The binder covers a largely hydrophobic helical surface and a neighbouring strand on an SRPBCC family protein from Alteromonadaceae, with charged side chains at the edge of the patch.

Target sequence: MTVKVKIDLHREFIVAADIDTVFSLLSNVPASAAYFPKVHKLTPLSDNAFRWVMEKVALGIYSIETSYACQYISDTDAKTIVWVPIEGEGNATVSGKWTLTKFAAGTKVLFETQAELILPVSGLLQLAISPLVKIEFTGLVDTYLNNLQDLWA

Starting minibinder, 92 residues: SSAAIFREFMRILRELLAMIRANADAGDGNDREAIELAEMVLAVARRGVRQTGLSPAQRAAYIRLISELIALIRRLERQQQRRARRRGGRGR

Modelled complex:
Amino acid sequence: MTVKVKIDLHREFIVAADIDTVFSLLSNVPASAAYFPKVHKLTPLSDNAFRWVMEKVALGIYSIETSYACQYISDTDAKTIVWVPIEGEGNATVSGKWTLTKFAAGTKVLFETQAELILPVSGLLQLAISPLVKIEFTGLVDTYLNNLQDLWA
Amino acid sequence: SSAAIFREFMRILRELLAMIRANADAGDGNDREAIELAEMVLAVARRGVRQTGLSPAQRAAYIRLISELIALIRRLERQQQRRARRRGGRGR
């Protein structure tokens, strides 16, 4: 009656902006989220924890509304920002990490994210829903990363 | 890379199309579920063709996929109607 859709993405890119400029934006979750497409609502929960509600994604007659919460941990010395899931929030768990290193006059950015969505589907849809959802969420992430690359060009 | 992402998406969408066709050809599948799945794949393909940065060849590949999905949906709808008419022998 339910399907678990697992998403695991790794991306690496180089930007012209210096590492402190990049870190400053990424460690400010509301500021960074402004570049993420299709965010319906971002709600602060506690010190540096946030609930995300994404705009509905239409898949034919079905629609998927994803919600989850994460706590964010920044390390200025290591130049990392980590998010860990807050259990029991929504229909997904999301974790990941930004890793920043100096590269020439700019910054090398590593992006890692892991997500698991629980969807109520049955029948033939059980076979197909996972790859379709992966395509849609990969598209959202790549748009986000492209927007950041355009900003930091 | 952008090209690698395109190839993976197209591979996935084409595999799903092949699965739906195979189900339709077998003759004992659920027409309603097949139509719904084809419509889901079509929705994803229609969003895909509108991506910025596609090469002309990549855009053409999405257009061909969309055309095939539309044709498949029409085929499945006719099949569903034929099966409904055979069961509905009422009225004469």

All structures and binding outcomes here come from prediction, and none is measured. Each design is compared with the reference, the best design so far, which is initially the starting sequence. Edits are always to the binder, whose first two helices face the target.

L16F enlarges a helix 1 leucine that rests on target A128, P131 and L132. The edit seems to hurt predicted binding badly. No reliable placement of the binder emerges, possibly because the ring is too bulky to sit so close to the target helix.

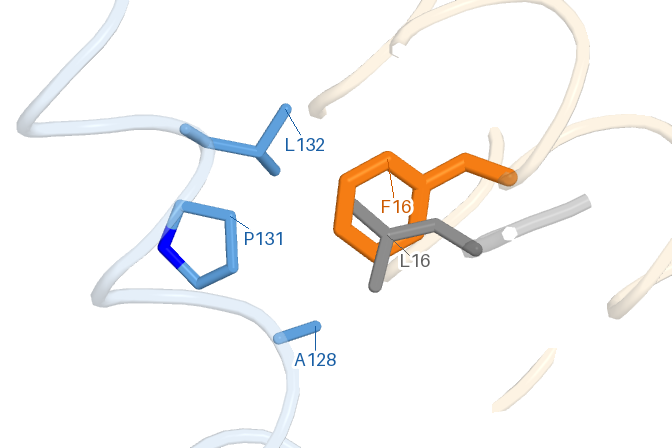
L16F beside target A128, P131 and L132, with the old side chain gray, the new one orange and target residues blue. The close-ups each come from a single predicted structure, whose polar contacts are dashed; the description keeps to bonds found in a majority of the models.

F9M replaces a helix 1 ring lying against target I135 and T138. With it in place, the binder appears to fall far short of the reference in predicted binding. The complex is uncertain, and flexible methionine may give up the ring's packing without offering a polar contact in return.

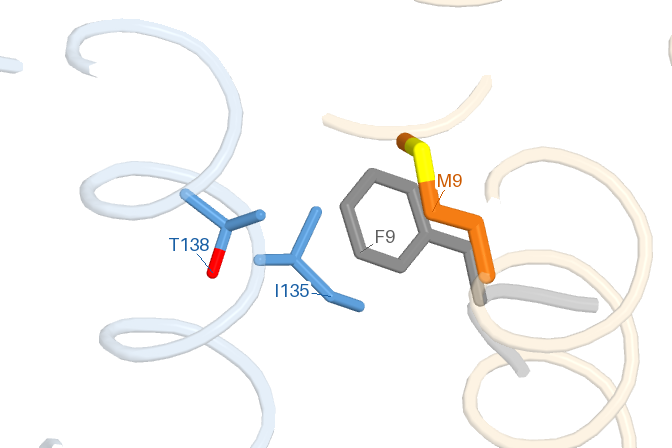
F9M with target I135 and T138.

I5M+L37T+A43I+R47A spans both helices. Binder I5 grazes target R11 and D142, and binder A43 grazes target A58 and G60. Binder L37 meets target L124 and A128, while binder R47 hydrogen-bonds to the target's A58 backbone and forms a salt bridge with its E136. The set is predicted to be highly detrimental to binding and yields no dependable pose. Lost packing and charge pairing are plausible causes, but no single edit can be blamed.

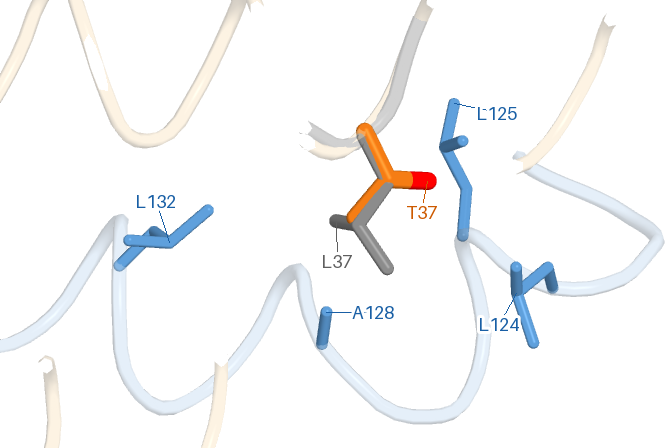
L37T laid onto the earlier design's pose, near target L124, L125, A128 and L132.

R47Q changes only the helix 2 arginine that links target A58 and E136. It seems to weaken computed binding severely, leaving the binder without a clear position. Glutamine can still hydrogen-bond, but it is shorter and neutral, which suggests that reach and positive charge matter here.

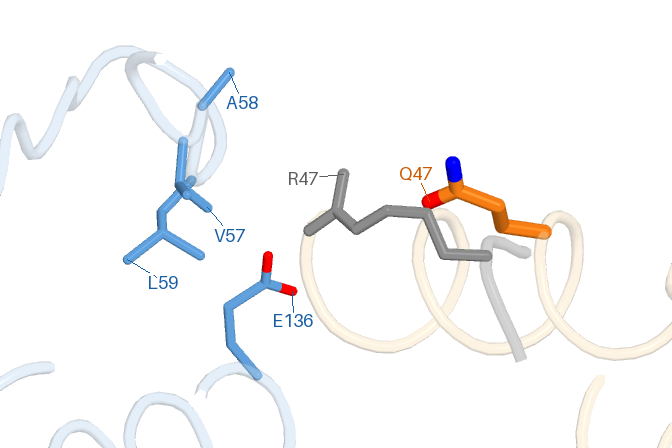
R47Q with target V57, A58, L59 and E136.

F9W puts a larger ring where phenylalanine meets target I135 and T138. The edit seems to hurt predicted binding, though less than F9M does. The pose is again unresolved. Tryptophan may keep some aromatic packing while fitting the site awkwardly.

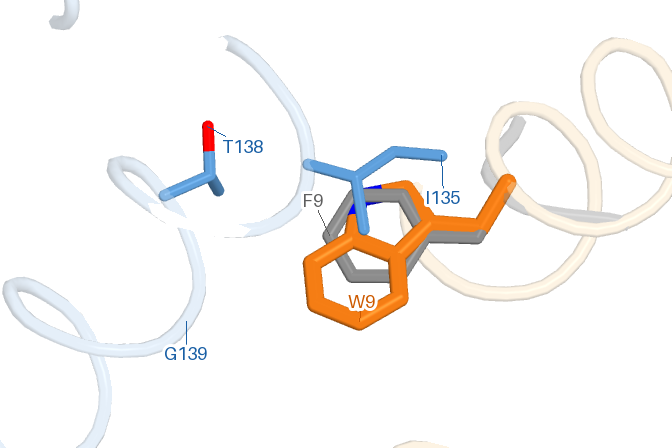
F9W with target I135, T138 and G139.

I5E places an acid where isoleucine only brushes target R11 and D142. With it, the binder is expected to underperform the reference by a wide margin. There is no trustworthy complex to explain this, although repulsion from target D142 could outweigh any attraction to target R11.

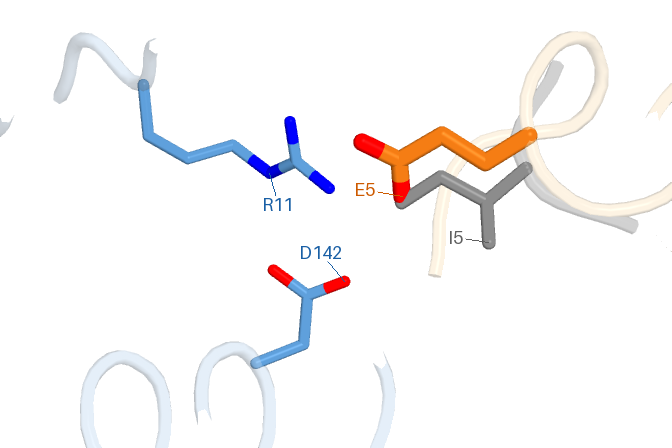
I5E laid onto the earlier design's pose, near target R11 and D142.

F9R trades the ring on target I135 and T138 for a long, positive side chain. The change seems to help predicted binding greatly, and this design becomes the reference. The arginine still lies against target I135, hydrogen-bonds to target T138 and forms a salt bridge with target D142. Its hydrocarbon stem probably stands in for the ring while its tip adds polar contacts, enough to offset the like charge of nearby target R11. Elsewhere, binder M40 gains target I129 and binder L16 loses target P131.

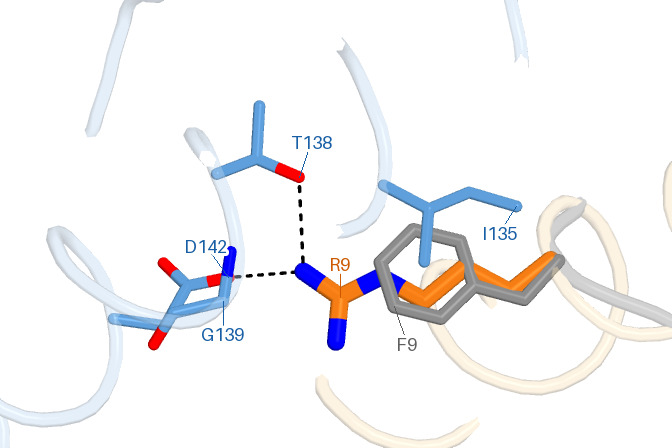
F9R with target I135, T138, G139 and D142.

I5V+R9M+E33K+L37A alters that arginine and the peripheral binder I5. It also replaces binder E33, which hydrogen-bonds to the backbone of target L124, and binder L37, now against target L124, L125 and A128. The combination is predicted to be very damaging to binding, and no settled arrangement results. Losing the salt bridge and the leucine's bulk may both contribute.

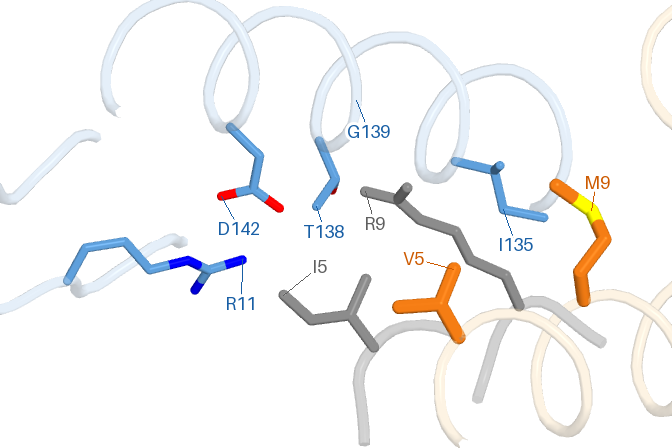
R9M and I5V with target R11, I135, T138 and D142.

I5Y+R9Y+V44Y+R47M replaces the lightly engaged binder I5, the arginines paired with target D142 and E136, and a valine seated on target L132, I135 and E136. Together the edits seem to hurt modelled binding heavily. The binder cannot be placed with confidence. Lost charge pairs and crowding by tyrosine are both candidates, and this design does not separate them.

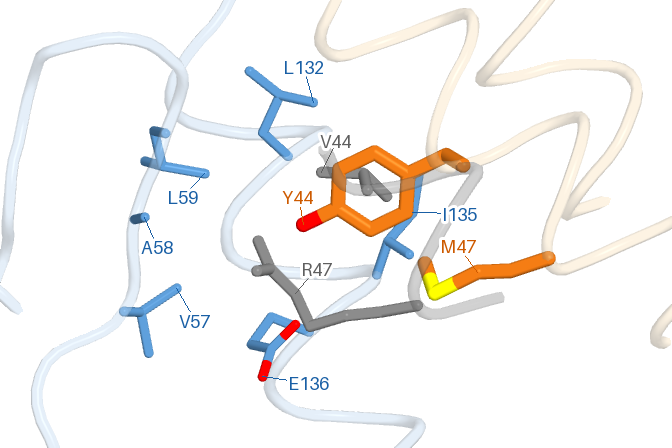
V44Y and R47M with target A58, L132, I135 and E136.

M40F stiffens and enlarges a helix 2 side chain nestled among target L59, L125, I129 and L132. With it in place, the binder appears to trail the reference in predicted binding. The ring reaches target G60, Y62 and A128 but leaves L132, and the binder shifts. Binder R9 gives up target I135, T138 and D142 and pairs with target E136 instead, so making room for the ring probably costs better contacts on helix 1.

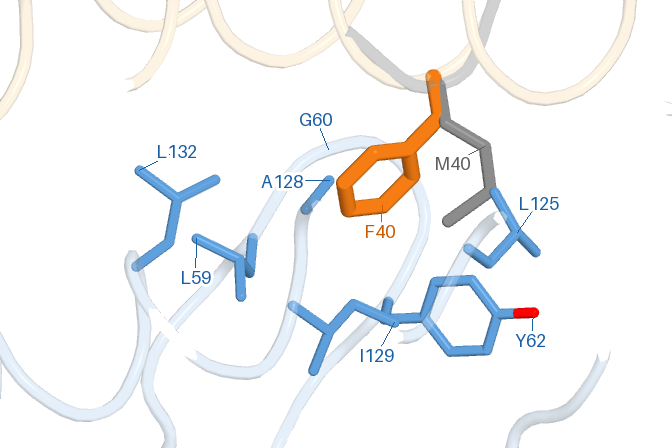
M40F, with the old binder laid onto the new pose, among target L59, G60, Y62, L125, A128, I129 and L132.

I5V trims the isoleucine that skims target R11 and D142. The change seems to do essentially nothing to predicted binding, and it is not kept. Valine makes no lasting target contact, suggesting that this light touch contributes little.

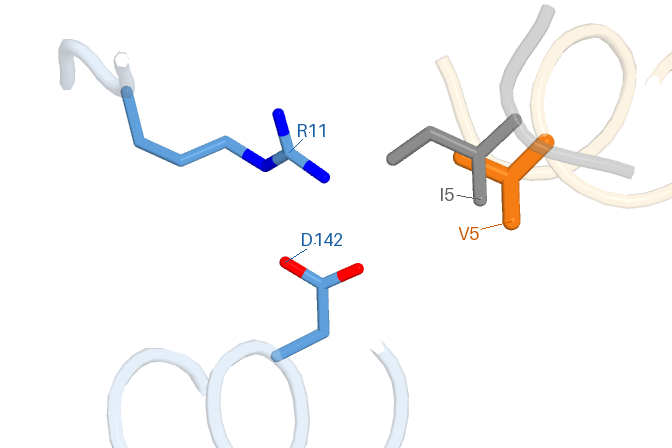
I5V with target R11 and D142.

E39Q neutralizes a helix 2 glutamate at the fringe of target G60 and I61. It is predicted to be about neutral for binding, so the reference stands. Glutamine stays just as marginal, while binder A43 gains target L59 and binder M40 loses target I129. The charge likely matters little beside this uncharged loop.

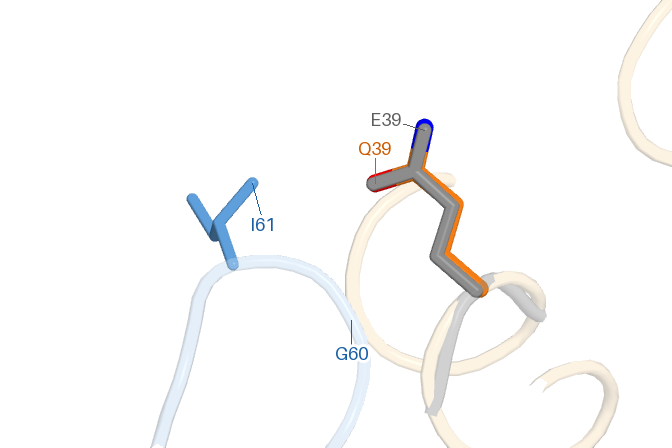
E39Q with target G60 and I61.

L37M swaps the leucine on target L124, L125 and A128 for an unbranched side chain. The edit seems to help computed binding and is carried into the reference. Methionine touches the same residues, and binder L16 regains target P131. Its flexibility may let the helices settle more closely, though the contacts say little about why.

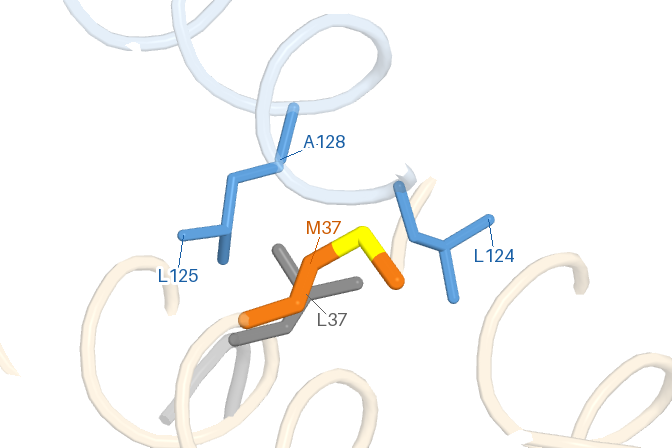
L37M with target L124, L125 and A128.

E36S shortens a glutamate leaning on target I61. With it, the binder appears roughly to match the reference in predicted binding, and the edit is left out. Serine loses that contact and only grazes target L125, so the loop contact looks dispensable.

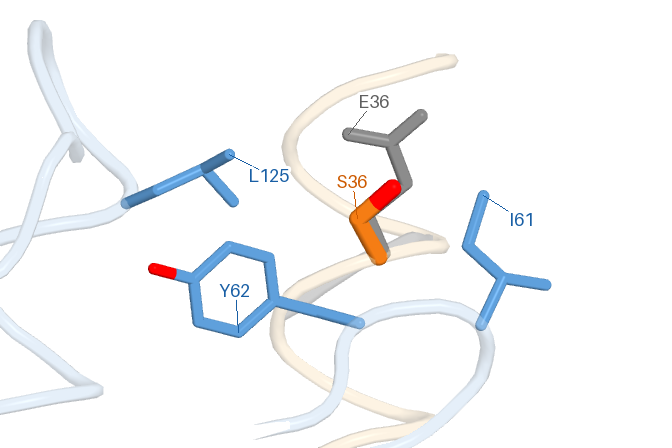
E36S with target I61, Y62 and L125.

M40V puts a short, branched residue where methionine reaches target L59, L125, I129 and L132. The change seems to hurt predicted binding sharply. Valine keeps all but I129, target P131 passes from binder L16 to binder I12, and binder A43 gains target L59. These modest differences do not explain so large a loss, though valine's low helix propensity may contribute.

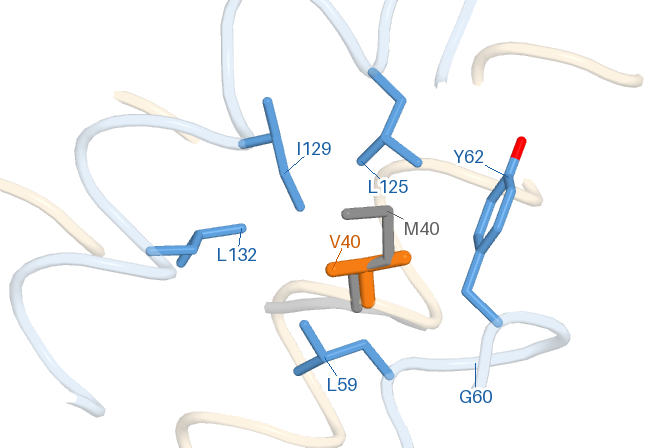
M40V with target L59, L125, I129 and L132.

I12T+A34L+M37L+M40A changes an isoleucine on target I135, an alanine with no stable target contact, and both methionines beside target L125. The set is predicted to benefit binding and becomes the reference. Binder T12 keeps target I135, binder L34 now reaches target L124, and the restored binder L37 covers target L125 and A128. Binder A40 touches only target L59, while binder I5 settles against target R11. The new leucine may make up for lost packing at position 40, where alanine suits a helix better than valine, but no edit can be credited alone.

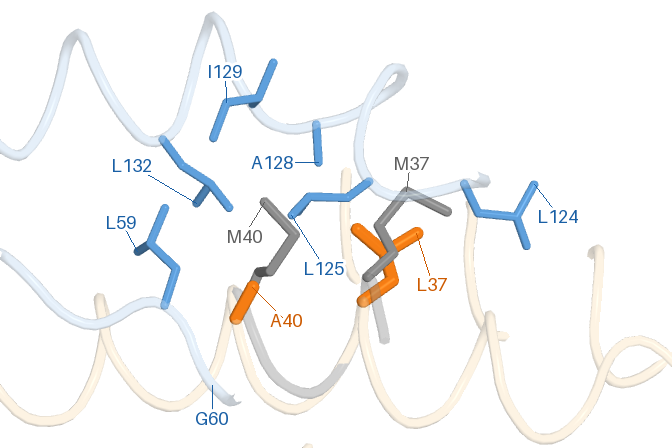
M40A and M37L with target L59, L124, L125, A128, I129 and L132.

This design is the best overall. It differs from the start by F9R+I12T+A34L+M40A, has a confidently modelled interface and is predicted to bind far better.

Final sequence: SSAAIFRERMRTLRELLAMIRANADAGDGNDRELIELAEAVLAVARRGVRQTGLSPAQRAAYIRLISELIALIRRLERQQQRRARRRGGRGR

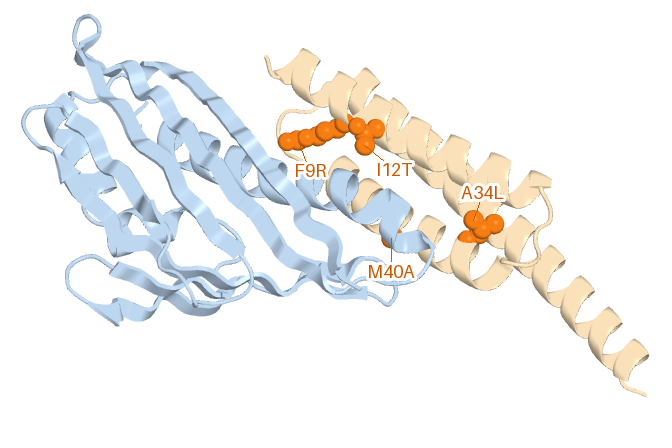
The whole final complex, with the target pale blue, the binder pale orange and side chains that differ from the start as orange spheres.

The predictions favor a hydrophobic binder face flanked by arginines: binder R9 for target T138 and D142, and binder R47 for target E136 and the A58 backbone. Binder L13, L16, L34, L37, V41 and V44 supply aliphatic cover for the target helix from L124 to I135, and methionine also suits position 37. Binder position 40 works as methionine, or as alanine alongside its companion edits, while positions 36 and 39 tolerate the neutral polar residues tried. The predictions argue against phenylalanine at binder positions 16 and 40, valine at 40, glutamate at 5, and giving up either arginine.